# Substitutions in a minibinder against a MaoC-like domain-containing protein

Target, a MaoC-like domain-containing protein from Pseudomonadota: MRGEPFLLANAHEHIGENLGVSDWVFIDQVQVNVFGEVTRWRTPGHCDPDYAKKGPYGGTIIHGFHMMSLLSHFYRDVGLWPEDGQNPLNYGLDKVRVLKPVVIGDGVRLRSHISLLDVQDKGKGEYLMKTCHEIEVYDMPDRALYAEYLTYWFPRKEME

Starting binder, 63 residues: MSWEEMYQLRRKLDEILDELADEVRESKDEKKKEKIRKIMTELEIEFLKILMKVIKEKWKEGQ

The predicted pose of the binder on its target:
């Protein structure tokens, strides 16, 4: 975690730096079934443990898109909220790879290692920020997901 | 209940579920493991019930 205020205006000085590691989130089969329902992604390899235990992974696996959906939370959790910015939009992703299947079992713990890859000054106090996320699964040696995450920031207008 | 309060509740629930998952992983007693798994599922379901109640209340406030 950073001890100094993070500012969009000077973020370019930190390009290439590790910005921190989020806290763990806990994801279990109940949550995966809810994600499957709201995304209509209900295939039994994700949502039916009895079916999936006979499959290639020995159990259900978390949706890769479920892990991707957590990037905004991980970003907030690391404390990367710049004091001179507000109202970030999820602009997109440049590169994303789901690197490993992640078996749910009794629940999985996920956290993200976040670094700053780029910051573009778009003028008028607006910035396009690109962060790298590498999602760690508790007690697994290799990362489960790599993502280059784009957020578009507006200048903070608090105050007079 | 505010959305910030829901966020904090989820964080506390995650901490509890992390600890229970460790208990399941470390135990050699299959009956104890199954009881803990049931509790973990029940806690998750109760959180979802709370979430649905909050969503319904906020929707009514916006009417």
């Amino acid at each position: 975690m950073r001890g100094e205020p993070f500012l969009l205006a000077n973020a370019h000085e930190h390009i290439g730096e590790n910005l921190g590691v989020s806290d763990w989130v806990f994801i279990d089969q109940v949550q995966v079934n809810v994600f499957g329902e709201v995304t209509r992604w209900r295939t039994p390899g994700h949502c039916d443990p009895d079916y999936a235990k006979k499959g290639p992974y020995g159990g259900t696996i978390i949706h890769g898109f479920h892990m991707m959906s957590l990037l905004s939370h991980f970003y907030r959790d690391v404390g990367l909220w710049p004091e001179d910015g507000q109202n970030p939009l999820n602009y997109g992703l440049d590169k994303v790879r789901v690197l490993k299947p992640v078996v749910i079992g009794d629940g999985v713990r996920l956290r993200s290692h976040i670094s700053l890859l780029d910051v573009q000054d778009k003028g008028k106090g607006e910035y396009l920020m690109k962060t790298c996320h590498e999602i760690e699964v508790y007690d697994m040696p290799d990362r489960a997901l790599y993502a280059e995450y784009l957020t578009y920031w507006f200048p903070r207008k608090e105050m007079e | 209940m505010s959305w910030e309060e829901m966020y904090q509740l989820r964080r506390k629930l995650d901490e509890i579920l992390d600890e229970l998952a460790d208990e399941v992983r470390e135990s050699k007693d299959e009956k104890k493991k199954e009881k803990i798994r049931k509790i973990m599922t029940e806690l998750e379901i109760e959180f979802l019930k709370i979430l649905m109640k909050v969503i319904k209340e906020k929707w009514k406030e916006g009417q």

The site combined a hydrophobic patch at target Phe26 and Val30 with charged target residues, including Asp23, Asp28, Arg76, Asp77, Asp106 and Arg109. Binder helix 1 ran from target Arg76 past Phe26 to Arg109, and helix 2 met target Asp106, Phe26, Asp28 and Val30. All structures and changes in binding were computed, and none was checked by experiment.

## 1. D14F and R37N

Binder Asp14, in helix 1, lay against target Phe26, and binder Arg37, in helix 2, formed a salt bridge with target Asp106. The predicted effect of replacing both was strongly negative. The mutant could not be placed reliably on the target. Losing either charged side chain may have removed a polar anchor.

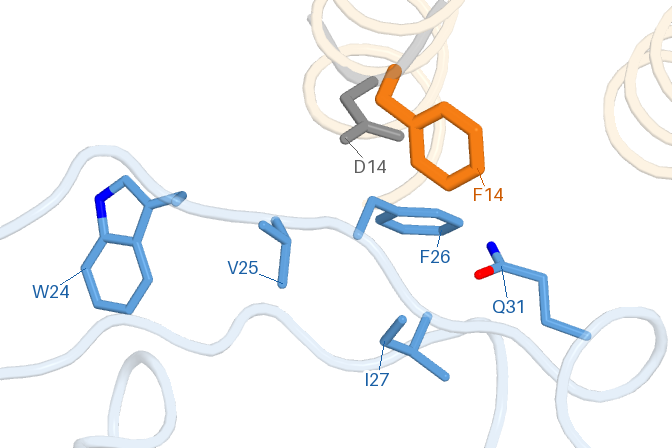
D14F overlaid on the earlier design's pose, with the old side chain in gray, the new one in orange, and target Trp24, Val25, Phe26, Ile27 and Gln31 in blue. These views use one predicted model apiece and draw its polar contacts as dashes; a bond that most other predictions lack is treated as absent in the text.

## 2. D14I and L48V

Binder Asp14, beside target Phe26, was changed along with binder Leu48, which grazed target Val30 and Val34 from helix 2. This mutant was expected to be a much weaker binder than the start. No dependable complex emerged. Isoleucine lacks aspartate's polar group and valine has less reach than leucine, so either could have been responsible.

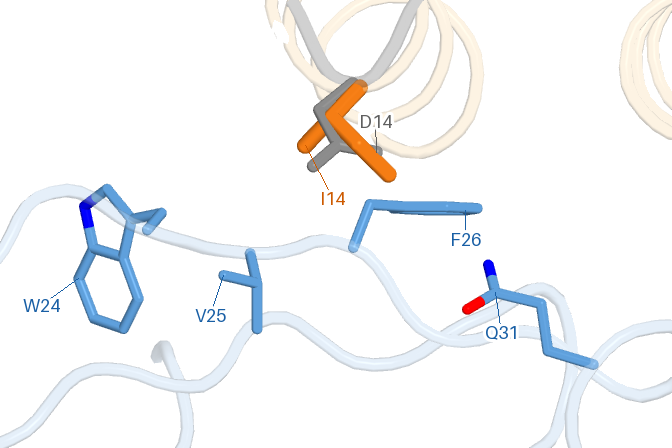
D14I overlaid on the earlier design's pose, near target Trp24, Val25, Phe26 and Gln31.

## 3. L17M and R25K

In helix 1, binder Leu17 rested on target Phe26, while binder Arg25 paired with target Asp139 close to the like-charged target Arg109. The substitutions were expected to help, and both were carried forward.

Binder Met17 and Lys25 kept the ring contact and the salt bridge, respectively, and binder Ile45 now reached target Val30. The close approach of positive charges was gone. Reduced repulsion or a better fit of the flexible methionine could explain the gain.

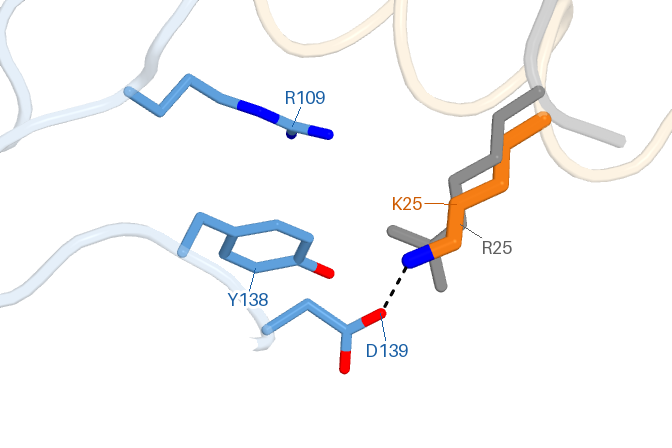
R25K with target Arg109, Tyr138 and Asp139.

## 4. E44S

Binder Glu44, in helix 2, touched target Asp28, Val30 and Gln31, hydrogen bonding to the glutamine while lying near the aspartate's negative charge. The predicted effect was strongly positive, and this mutant became the best design so far.

Binder Ser44 hydrogen bonded to target Asp28 and still touched target Val30. A small, neutral hydroxyl side chain probably turned a repulsive neighbor into a partner.

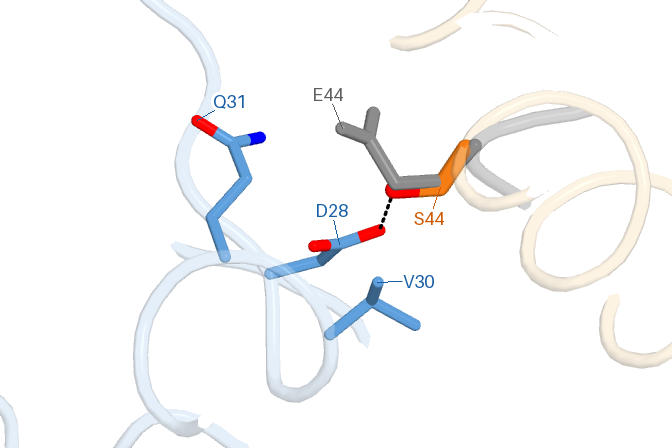
E44S with target Asp28, Val30 and Gln31.

## 5. R11H and I45F

Binder Arg11, in helix 1, made salt bridges with target Asp23 and Asp77, and binder Ile45, in helix 2, sat on target Val30. The mutant was expected to be a weaker binder than the best design so far.

Binder His11 touched target Asp23 but formed neither bridge, while binder Phe45 stayed on target Val30. The shorter, mostly neutral histidine was the likelier cause, although the bulkier phenylalanine may have contributed.

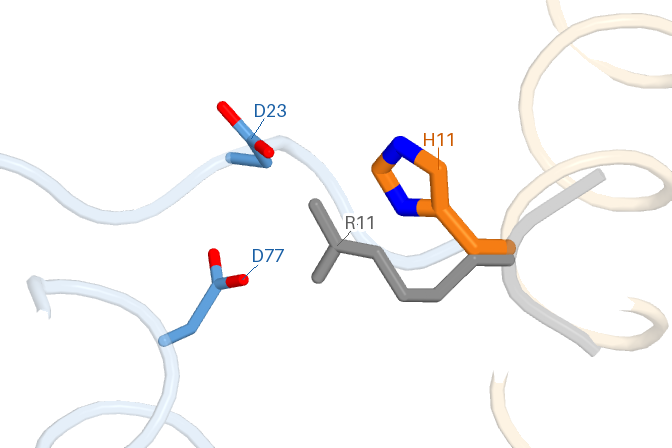
R11H with target Asp23 and Asp77.

## 6. V24W

Binder Val24, late in helix 1, made only glancing contact with target Asp106. Tryptophan here was expected to hurt greatly. The bound arrangement became uncertain, so no new contacts could be assigned. The large indole may not have fitted beside this target loop.

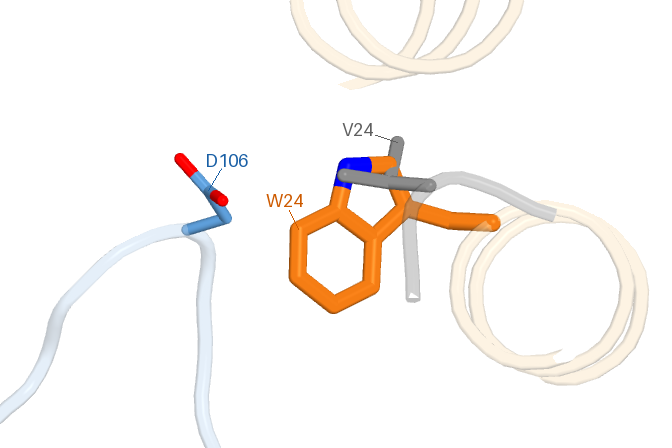
V24W with target Asp106.

## 7. R10M and D18K

In helix 1, binder Arg10 brushed target Phe26 and Gln31, and binder Asp18 lay against target Arg109, with a backbone hydrogen bond between them. The pair had a strongly negative predicted effect.

Binder Met10 made no lasting contact. Binder Lys18 touched target Trp24, Phe26 and Arg109 and hydrogen bonded to the tryptophan's backbone. These additions may have been outweighed by placing a positive charge beside target Arg109, or by losing binder Arg10.

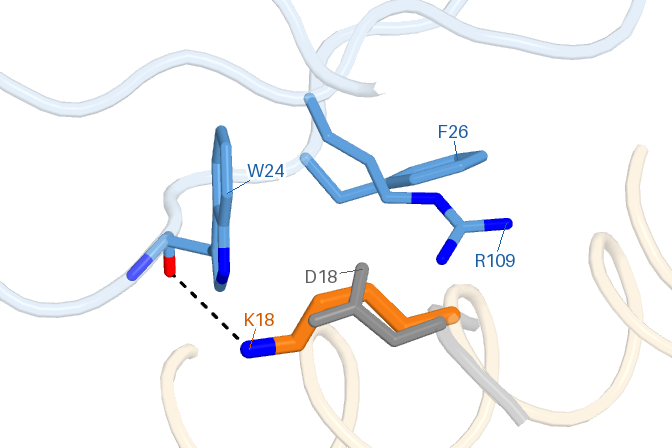
D18K with target Trp24, Phe26 and Arg109.

## 8. Y7L and D14I

Binder Tyr7, early in helix 1, leaned on target His73. Binder Asp14 touched target Val25 and Phe26 and hydrogen bonded to the latter's backbone. A much weaker binder was expected from these substitutions.

The mutant had no well-defined position on the target. An isoleucine side chain cannot make that hydrogen bond, which may have mattered alongside the loss of the tyrosine ring.

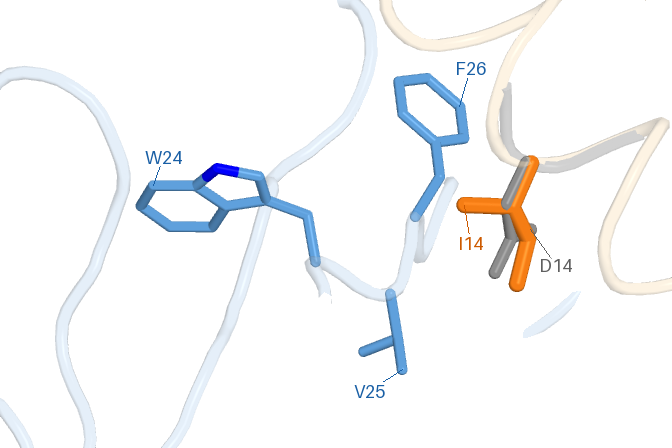
D14I overlaid on the earlier design's pose, near target Trp24, Val25 and Phe26.

## 9. S44D and I45V

Binder Ser44 hydrogen bonded to target Asp28, and both it and binder Ile45 contacted target Val30. Changing the two was expected to hurt.

Binder Asp44 gained a hydrogen bond to target Gln31 but returned a negative charge to the vicinity of target Asp28. Binder Val45 still met target Val30. Renewed repulsion would agree with the glutamate comparison in mutant 4, though the smaller valine could share the blame.

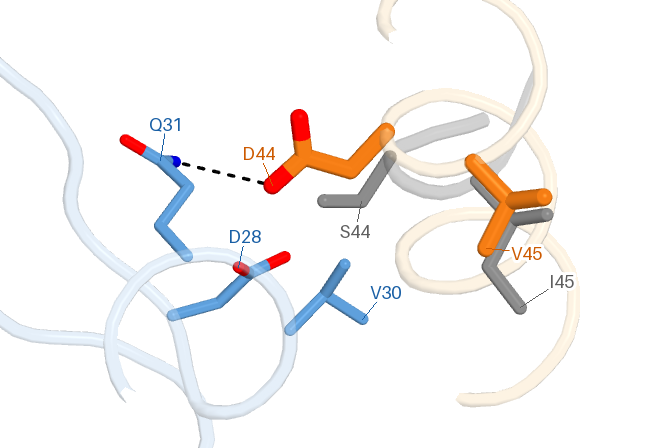
S44D and I45V with target Asp28, Val30 and Gln31.

## 10. M17G and V24I

Binder Met17 lay on target Phe26, and binder Val24 just reached target Asp106. The predicted effect was large and negative.

Binder Ile24 made fuller contact with target Asp106, but binder Gly17 hardly reached target Phe26. Glycine probably cost both hydrophobic packing and helix stability, although extra bulk at binder position 24 may also have been unfavorable.

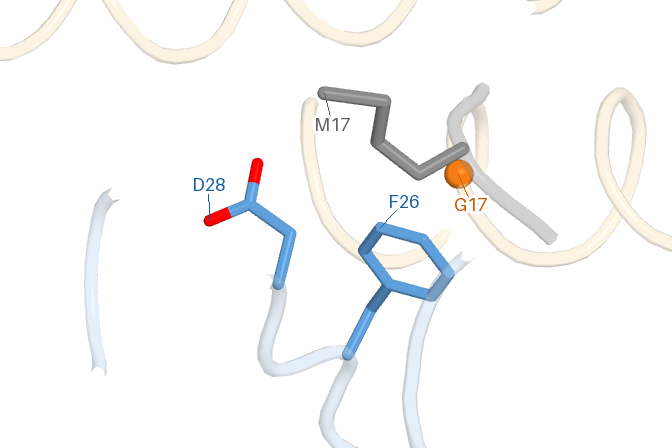
M17G with target Phe26 and Asp28.

## 11. D14E and D22T

Binder Asp14 contacted target Val25 and Phe26, including the hydrogen bond to the backbone. Farther along helix 1, binder Asp22 formed a salt bridge with target Arg109. This mutant was expected to be a weaker binder.

Binder Glu14 kept the hydrogen bond and the valine contact but no longer packed against target Phe26. Binder Thr22 offered target Arg109 a hydrogen bond in place of the salt bridge. Either the longer acid's poorer fit or the lost charge pair could account for the decline.

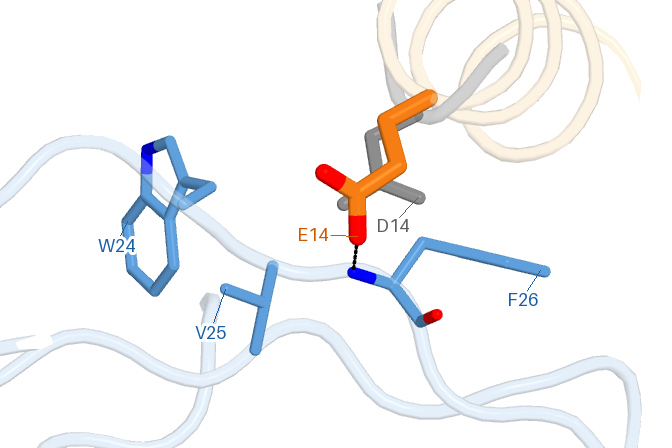
D14E with target Trp24, Val25 and Phe26.

## 12. R10L

Binder Arg10 lightly touched target Phe26 and Gln31. Its replacement with leucine was expected to hurt severely, and no reliable binding mode was found. The arginine's sparse contacts did not explain so large an effect, but the result suggested that R10M could have contributed to the loss in mutant 7.

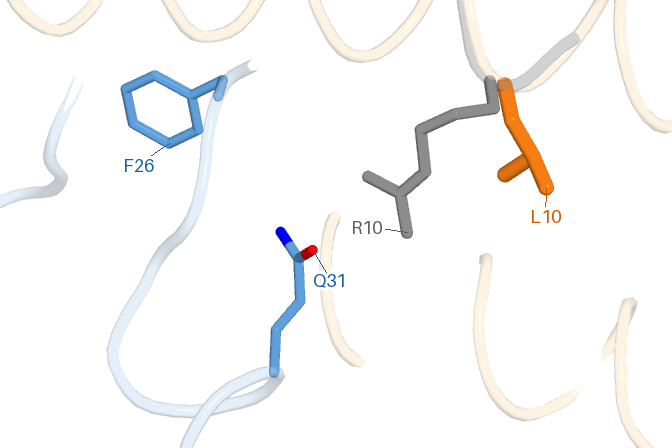
R10L overlaid on the earlier design's pose, near target Phe26 and Gln31.

## 13. R11K and S27T

Binder Arg11 bridged target Asp23 and Asp77, whereas binder Ser27, in a loop, had no persistent target contact. The predicted effect was about neutral, and the best design so far was retained.

Binder Lys11 preserved both salt bridges, and binder Thr27 remained unengaged. Taken with the histidine mutant, this suggested that a long, positive side chain mattered more than arginine itself.

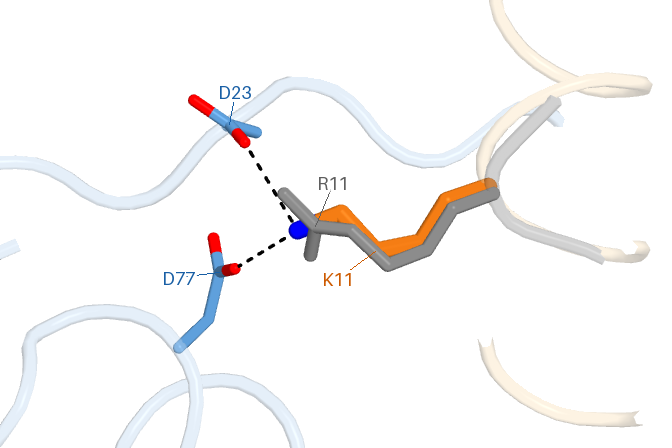
R11K with target Asp23 and Asp77.

## 14. E4D and M17D

Binder Glu4, near the start of helix 1, formed a salt bridge with target Arg76, and binder Met17 rested against target Phe26. The double mutant was expected to be a far weaker binder.

The shorter binder Asp4 lost steady contact with the target. Binder Asp17 still touched target Phe26, but a carboxylate is costly to remove from water and probably suited the ring poorly. The two effects could not be separated.

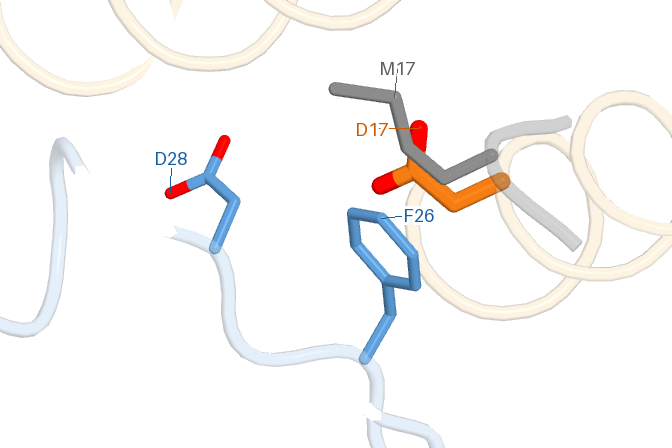
M17D with target Phe26 and Asp28.

## 15. D18F and A21W

Binder Asp18 met target Arg109 through packing and a backbone hydrogen bond. One turn along helix 1, binder Ala21 skimmed target Phe26 and Arg109. The predicted effect was positive, and both substitutions entered the best design so far.

Binder Phe18 spread over target Trp24, Val25, Phe26 and Arg109. Binder Trp21 contacted target Phe26, Asp106, Gly107, Arg109 and Tyr138 and hydrogen bonded to the glycine's backbone. The rings probably helped by burying more surface around the target's aromatic and arginine side chains, though neither was tested alone.

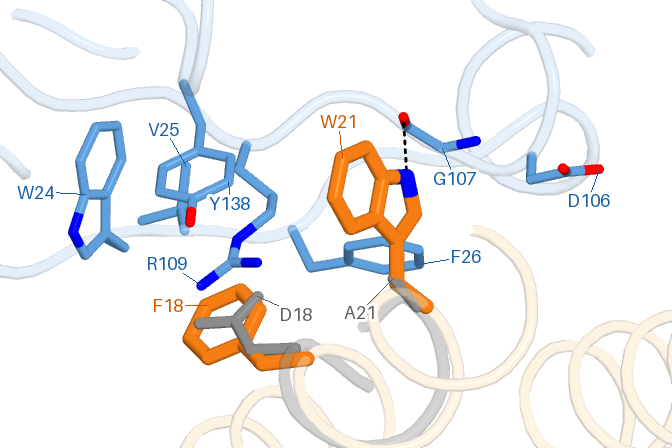
A21W and D18F with target Trp24, Val25, Phe26, Asp106, Gly107, Arg109 and Tyr138.

## 16. M17F and S44H

Binder Met17 contacted target Phe26, while binder Ser44 hydrogen bonded to target Asp28 and touched target Val30. Together, the substitutions were expected to hurt greatly.

Binder Phe17 stayed on target Phe26, binder His44 kept the hydrogen bond while touching target Asp28, Val30 and Gln31, and binder Phe18 gained a backbone hydrogen bond with target Arg109. However, binder Ile45 and Leu48 both lost target Val30, suggesting that added bulk at one or both sites displaced helix 2.

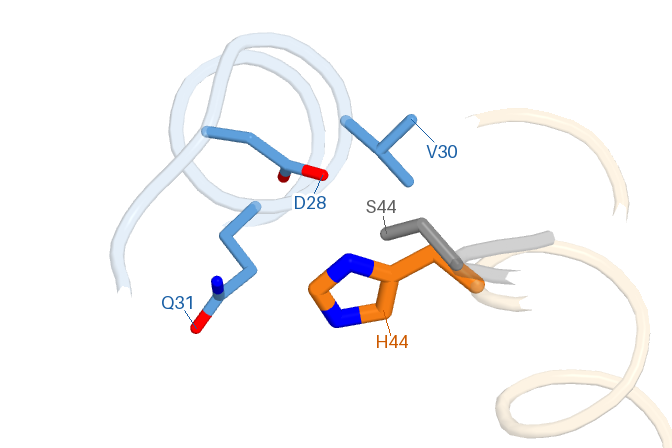
S44H with target Asp28, Val30 and Gln31.

## 17. D14Y

Binder Asp14 lay against target Phe26 and hydrogen bonded to its backbone. Tyrosine had a strongly negative predicted effect.

Binder Tyr14 kept the packing but lost the hydrogen bond. Although binder Phe18 gained a backbone hydrogen bond with target Arg109, binder Tyr7 left target His73 and Arg76, and binder Arg11 lost its bridge to target Asp23. The large ring probably removed an anchor and unseated the early part of helix 1.

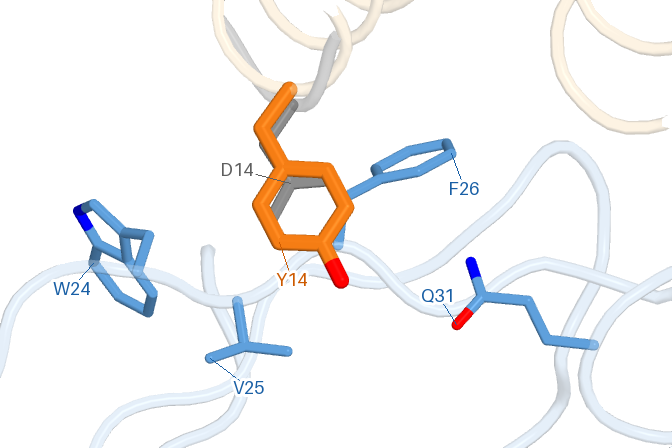
D14Y with target Trp24, Val25, Phe26 and Gln31.

## The final design

Mutant 15 was the best overall. It carried L17M, D18F, A21W, R25K and E44S and was expected to be a much stronger binder than the start.

Final sequence: MSWEEMYQLRRKLDEIMFELWDEVKESKDEKKKEKIRKIMTELSIEFLKILMKVIKEKWKEGQ

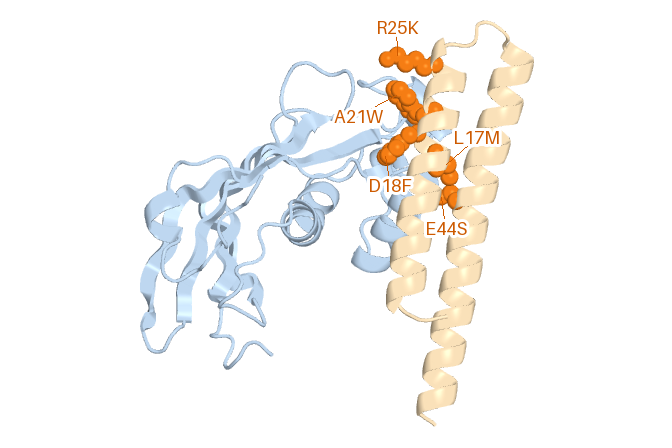
The final complex, with the target in pale blue, the binder in pale orange and side chains that differ from the start as orange spheres.

## What the predictions favored

The predictions favored hydrophobic cover around target Phe26, supplied by binder Met17, Phe18, Trp21 and Met40, with a short acid at binder position 14 hydrogen bonding to the target backbone. On helix 2, they favored a small, neutral hydrogen-bond donor at binder position 44, facing target Asp28, with binder Ile45 and Leu48 against target Val30.

Complementary charges surrounded this core. Arginine or lysine at binder position 11 served target Asp23 and Asp77, binder Asp22 paired with target Arg109, and binder Arg37 paired with target Asp106. Binder Tyr7 lay on target His73 and Arg76, and binder Arg10 was favored despite little direct contact.

Single substitutions argued against binder Leu10, Tyr14, Trp24 and Glu44. Paired substitutions suggested, less firmly, avoiding other hydrophobic residues at binder position 14, histidine at 11, glycine, aspartate or phenylalanine at 17, lysine at 18, and aspartate or histidine at 44.